# Fitting a minibinder to a ring-hydroxylating dioxygenase

A loop glutamate, wedged in sequence between a glycine and a valine, marks this site on an aromatic-ring-hydroxylating dioxygenase from Actinomycetes. A 90-residue minibinder lies against it and the nearby strands, helices and loops. All structures and binding changes here come from computer prediction, with no laboratory measurement.

Target: MPASTSSISSARQIENLIARYSHLVDEGDFAEFGALFENAEFVSGEVSLRGGKAIEDLISSMLVVHDDGTLRTRHITTNILIEVNEDDDSAEARSYYNILQAVPGLLPLQMVAGGRYRDRFERREGTWSFARREVTIDFTGDTRYHLKTPQDA

Starting binder: SAEERLHAKIREVLVAGKKAHKRVMKLAKLSAGGAYREELEAADNVRRPHVTRLYYFLWYLTNIAKPTPGNREMIRLRKKFLGKVARDDQ

Predicted structure:
């Protein structure tokens, strides 16, 4: 359970959910990453998946985990616009993301991808959670050390 | 070419995925009153990696790969099958 909901605002709780996404994926904690979307839809391109197990399976199949157990990335989220509807127990957010990566001896520090998130959140029994995250990719760099070769997946 | 090799792999996984899905649906129909529960779970475990790989291929084709006519056809074929799996599992 996160800090008491009575001690931080709905907007802060939503910012923490957004931040948890980035921490979990960068750390390679795909089980907890999937759990973040237990009751949620994940949308990217033509892909639409619902539920923690499906999302965990997808990111495990697509993302490179390096020898230190992490992705060697930083998913950085900025320009976060949050609109909370307390009466409806719902919220929306829009943000930018940039994925930085460096791999010693192989990839100098760079942005390997960037784009936009479009999010929906809902509150159930006093707890905020993701309802939907849509990922739009606007920019790509050298993704060889971040995305598995499709034919090897 | 790299595109041709990707398409060949996609078709291979699609064939395997369709076969696995038919097995799941057959067992789901036979599972009245909880019969065949373990067999259904085992069949779903066989299907799951094929479906997961097809979702990654779809994601890759729509977000990373160049929008060639061949890539667009691969998108259509997988979208059709994955849509069917999602509907059948409702």

Each mutant is built on the best design so far and compared with it. Replacements are always in the binder.

## Mutant 1

What happens with glutamate in place of Thr62, in helix 2?

Result: Computed binding goes down. Threonine rests against target Glu46 and hydrogen-bonds to its backbone. Glutamate loses these contacts and brings two negative charges together, which probably repel. Packing by binder Tyr56, Leu58 and Trp59 also thins.

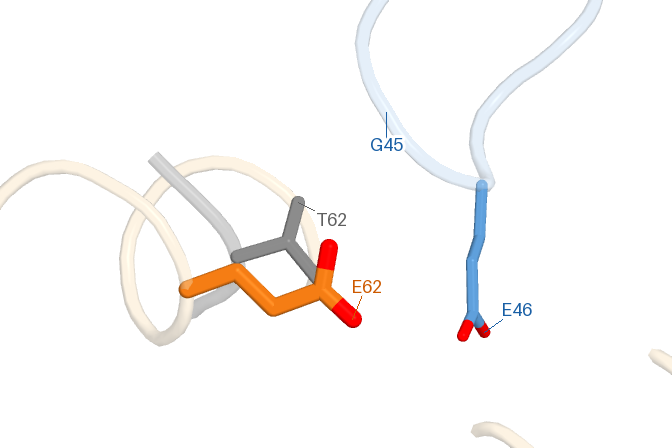
Glutamate in place of Thr62 near target Gly45 and Glu46, with the old side chain gray, the new one orange and target residues blue. Throughout, dashed lines are the polar contacts of just the one model drawn; the text goes by what most predictions agree on, which may be fewer bonds.

## Mutant 2

How does helix 2 fare with valine in place of Arg48, glutamate in place of Tyr56 and lysine in place of Leu58?

Result: Predicted binding is greatly reduced, and no reliable bound arrangement emerges. Arg48 only grazes the target beforehand, but Tyr56 covers target Met62, Pro150 and Ala153, and Leu58 meets target Glu46 and Val47. Putting charges on these largely nonpolar surfaces may be costly, though the replacements cannot be separated here.

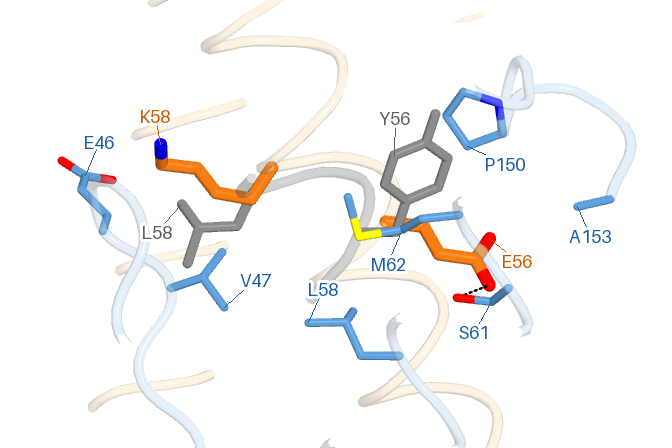
Glutamate in place of Tyr56 and lysine in place of Leu58, with target Glu46, Val47, Met62 and Pro150.

## Mutant 3

What does leucine in place of Ile64, in helix 2, do?

Result: Computed binding goes up, and Leu64 is carried forward. Isoleucine packs against target Leu147, whereas leucine just brushes Ile137, Thr140 and Leu147. Such light contacts do not explain the gain, although leucine generally suits helices better.

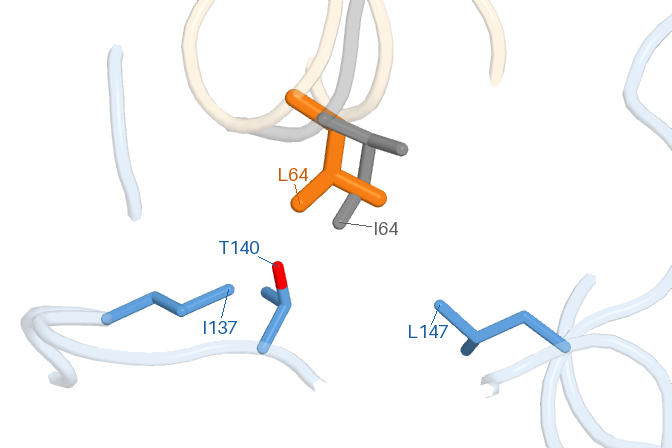
Leucine in place of Ile64, with target Ile137, Thr140 and Leu147.

## Mutant 4

What follows from glutamate in place of Arg48, methionine in place of Leu64 and, in helix 3, leucine in place of Lys79?

Result: Predicted binding is reduced. Methionine sits more snugly against target Thr140 and Leu147. However, Arg48's salt bridge to target Asp57 becomes a meeting of like charges, and Lys79's bridge to target Glu46 disappears. The electrostatic losses plausibly outweigh the added packing.

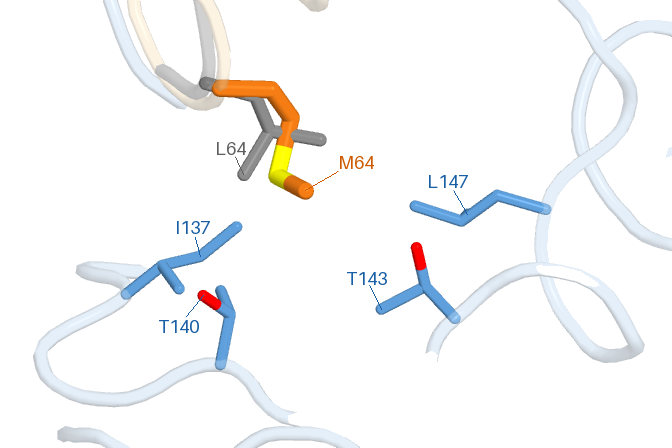
Methionine in place of Leu64, with target Ile137, Thr140 and Leu147.

## Mutant 5

What is the effect of tyrosine in place of Asn63, in helix 2?

Result: Computed binding goes down sharply. Tyrosine retains asparagine's contact with target Ile137 and adds a hydrogen bond to the Gly45 backbone. Yet binder Thr62 loses its hydrogen bond, and Tyr56 and Trp59 lose some packing, suggesting that the bulky ring unsettles its neighbors.

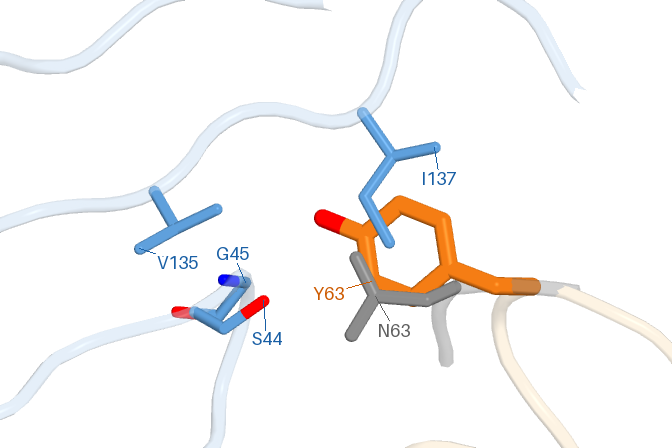
Tyrosine in place of Asn63, with target Ser44, Gly45 and Ile137.

## Mutant 6

How does the binder respond to arginine in place of Lys9 in helix 1, with glycine in place of Thr52 and glutamine in place of Arg53 in helix 2?

Result: Predicted binding is improved, and all three are kept. Arg9 still meets target Gln151 and adds a hydrogen bond to the Ala153 backbone. Gly52 gives up threonine's packing on target Asp57, while Gln53 preserves the Ala153 contacts and gains a backbone hydrogen bond to target Ser61.

Binder Tyr56 packs more widely and Arg48 pairs with target Glu56, although Lys79 loses some packing. The helix may settle closer, but no single replacement can be credited.

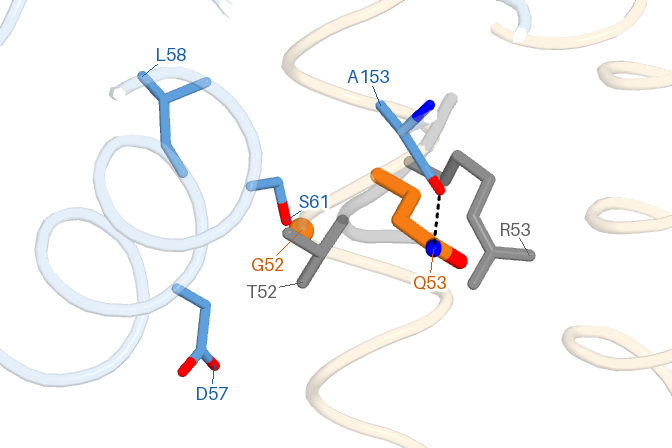
Glutamine in place of Arg53 and glycine in place of Thr52, with target Asp57, Ser61 and Ala153.

## Mutant 7

What comes of valine in place of Leu6, in helix 1?

Result: Predicted binding is essentially unchanged, so leucine stays. Both side chains meet target Pro150. Valine also touches Gln151, while binder Tyr56 loses packing against target Lys148. Either nonpolar shape seems acceptable.

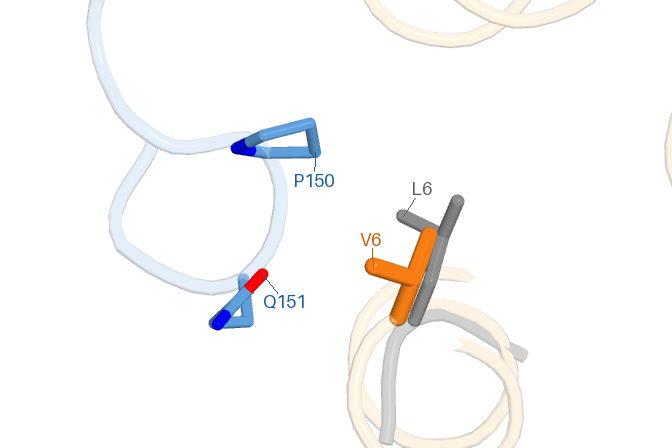
Valine in place of Leu6, with target Pro150 and Gln151.

## Mutant 8

What happens with glutamate in place of Tyr56 alone?

Result: Computed binding goes down steeply. Tyrosine spans target Ser61, Met62, Lys148, Pro150 and Ala153, hydrogen-bonding to the Lys148 backbone. Glutamate keeps only Ser61 and Met62, and binder Arg9 and Arg48 lose contacts too. A short, charged side chain apparently cannot bridge this surface as the ring does.

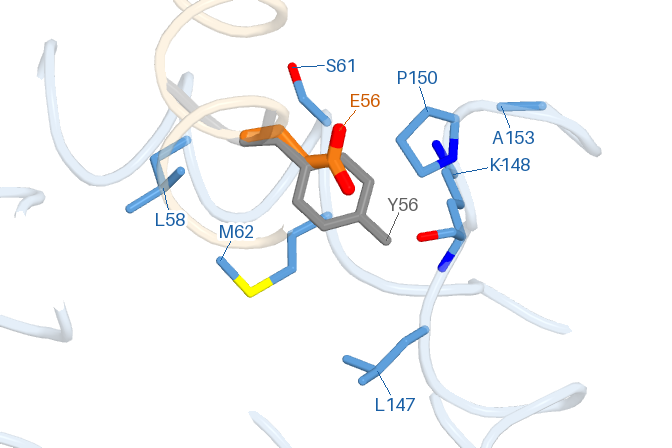
Glutamate in place of Tyr56, with target Ser61, Met62, Lys148, Pro150 and Ala153.

## Mutant 9

What does methionine in place of Gln53 do?

Result: Computed binding holds about level, and glutamine remains. Methionine keeps the backbone hydrogen bond to target Ser61 and the packing on Ala153. It loses the hydrogen bond to Ala153, which therefore seems dispensable.

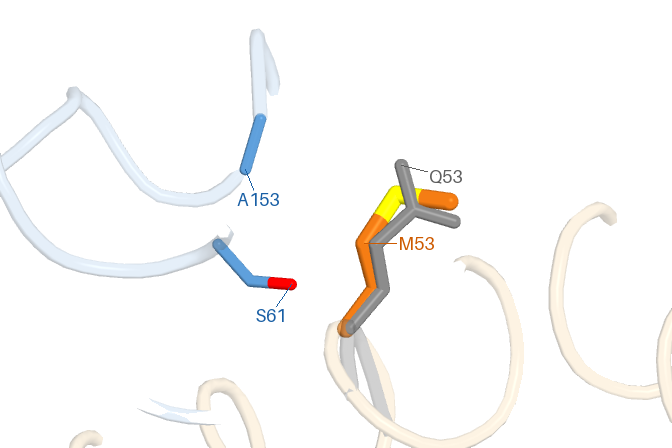
Methionine in place of Gln53, with target Ser61 and Ala153.

## Mutant 10

What about alanine in place of Gly52, alanine in place of Leu64 and phenylalanine in place of Lys79?

Result: Predicted binding is reduced. Ala52 presses on target Asp57, but Ala64 and Phe79 make no lasting target contact, so the Glu46 salt bridge is gone. Binder Arg48 loses its bridge to target Glu56, and Gln53 its bond to target Ser61. Any of these losses could contribute.

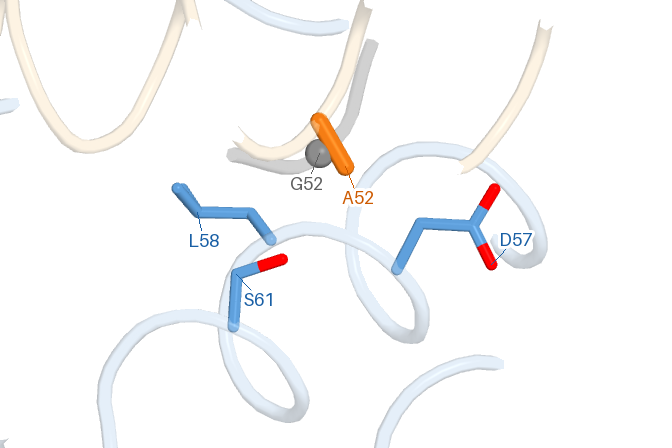
Alanine in place of Gly52, with target Asp57, Leu58 and Ser61.

## Mutant 11

How does the design fare with leucine in place of Ala2 in helix 1, plus histidine in place of Gln53 and phenylalanine in place of Tyr60 in helix 2?

Result: Computed binding goes down a long way, and the binder changes position. Residue 2 moves from target Gln151 toward Glu46, residue 53 from Ser61 and Ala153 toward Ile137, and residue 60 from Pro150 to Ser44 and Val47. Which replacement drives the move is unclear.

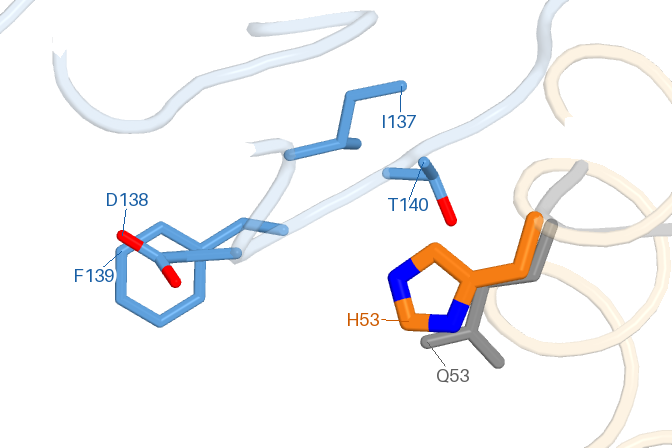
Histidine in place of Gln53 near target Ile137, with the old binder laid onto the new pose.

## Mutant 12

What is the effect of leucine in place of Arg78, in helix 3?

Result: Predicted binding is improved, and Leu78 is carried forward. Neither side chain contacts the target consistently. New hydrogen bonds link binder Asn63 to target Ser44 and the binder's Ala2 backbone to target Gln151, so the benefit is presumably indirect.

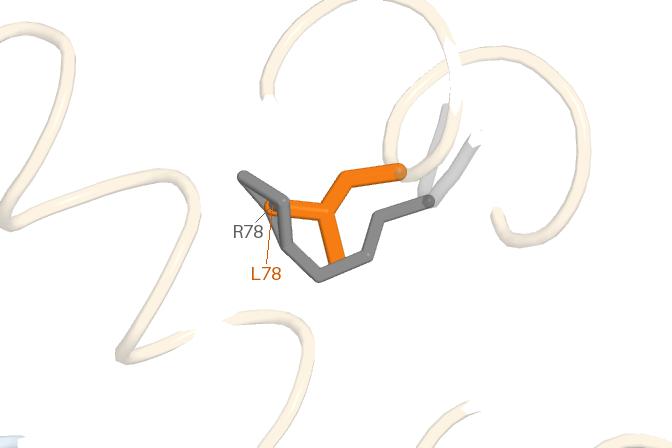
Leucine in place of Arg78, with no target residue close enough to draw.

## Mutant 13

What follows from threonine in place of Arg5 in helix 1, asparagine in place of Thr62 and alanine in place of Asn63?

Result: Predicted binding is greatly reduced. Position 5 skims target Gln151 either way. Asn62 loses the hydrogen bond to the target's Glu46 backbone, Ala63 lets go of target Ser44 and Ile137, and binder Leu58 and Trp59 lose some packing. The loosened grip around the Glu46 loop is a likely cause.

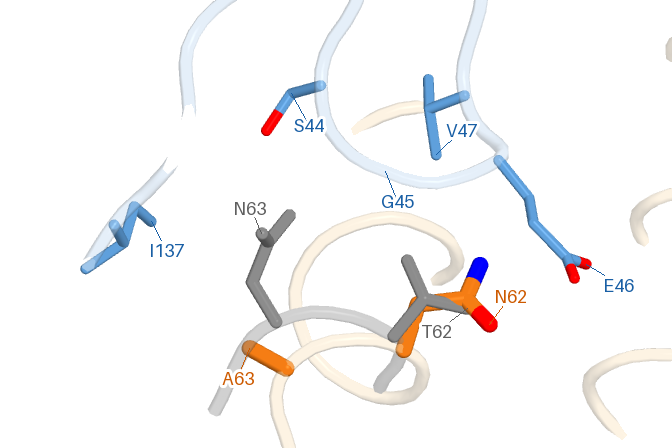
Asparagine in place of Thr62 and alanine in place of Asn63, with target Ser44, Glu46 and Ile137.

## Mutant 14

What comes of arginine in place of Ala2, isoleucine in place of Arg48 and, in helix 2, phenylalanine in place of Tyr55?

Result: Computed binding goes down heavily. Phe55 still covers target Val47 and Leu49, but Arg2 loses the backbone hydrogen bond to target Gln151. Ile48 keeps its packing and removes a like-charge encounter with target Lys53, yet forfeits the salt bridges to Glu56 and Asp57. Their loss is a plausible cause, though it is not isolated.

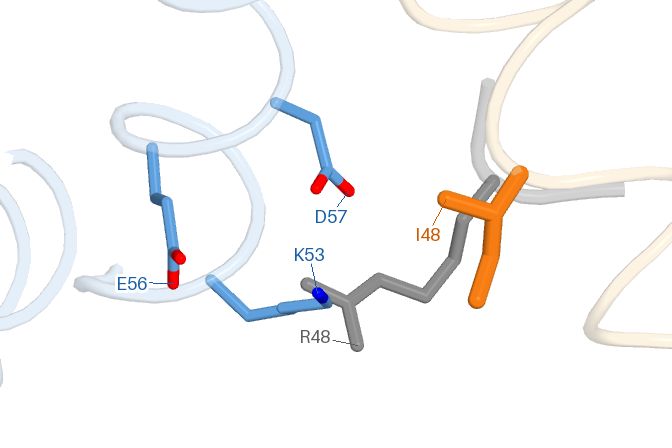
Isoleucine in place of Arg48, with target Lys53, Glu56 and Asp57.

## Mutant 15

What happens with methionine in place of Tyr56, tyrosine in place of Trp59 and asparagine in place of Thr62?

Result: Predicted binding is much reduced, with no dependable placement on the target. Trp59 ordinarily hydrogen-bonds to target Ser44 and packs against Val47, Met62, Ile137 and Leu147. Changing it along with Tyr56 and Thr62 probably disturbs too much of the interface's center at once.

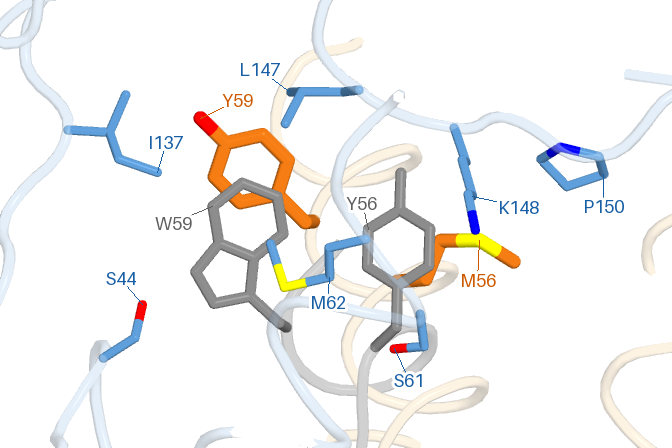
Methionine in place of Tyr56 and tyrosine in place of Trp59, with target Ser44, Met62, Ile137 and Pro150.

## What the target wants

The best design overall is mutant 12, which carries Arg9, Gly52, Gln53, Leu64 and Leu78. Its modelled interface is confident, and its predicted binding is greatly improved over the start.

Final binder: SAEERLHARIREVLVAGKKAHKRVMKLAKLSAGGAYREELEAADNVRRPHVGQLYYFLWYLTNLAKPTPGNREMIRLLKKFLGKVARDDQ

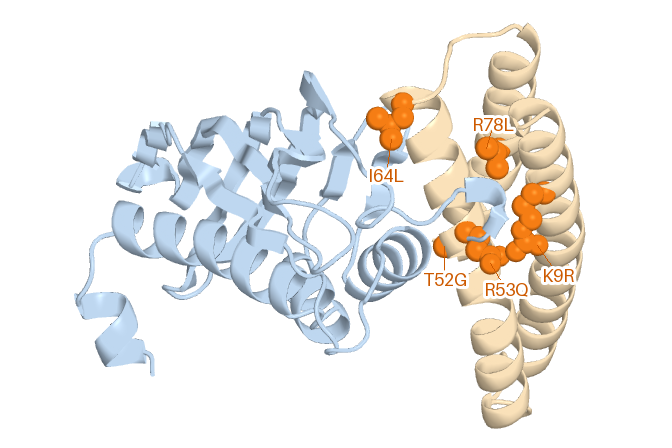
The final complex, with the target pale blue, the binder pale orange and side chains that differ from the start as orange spheres.

The predictions favor an aromatic core on helix 2, with Tyr56 reaching from target Met62 to Pro150 and Trp59 lying among target Val47, Met62, Ile137 and Leu147. Binder Tyr55, Phe57, Leu58 and Tyr60 extend this packing. Of these positions, only 56 is tested alone.

Beside the target's Glu46 loop, they favor the compact hydrogen bonders Thr62 and Asn63, followed by leucine at 64. Positive residues at 48 and 79 appear to suit the target's Glu56, Asp57 and Glu46, though that evidence comes from combined replacements, as does the support for Arg9 and Gly52. Position 6 accepts leucine or valine, position 53 accepts glutamine or methionine, and leucine at 78 helps from outside the interface.

The predictions argue against glutamate at 56 or 62, a tyrosine ring at 63 and, less certainly, removing the positive charges that face the target's acidic residues.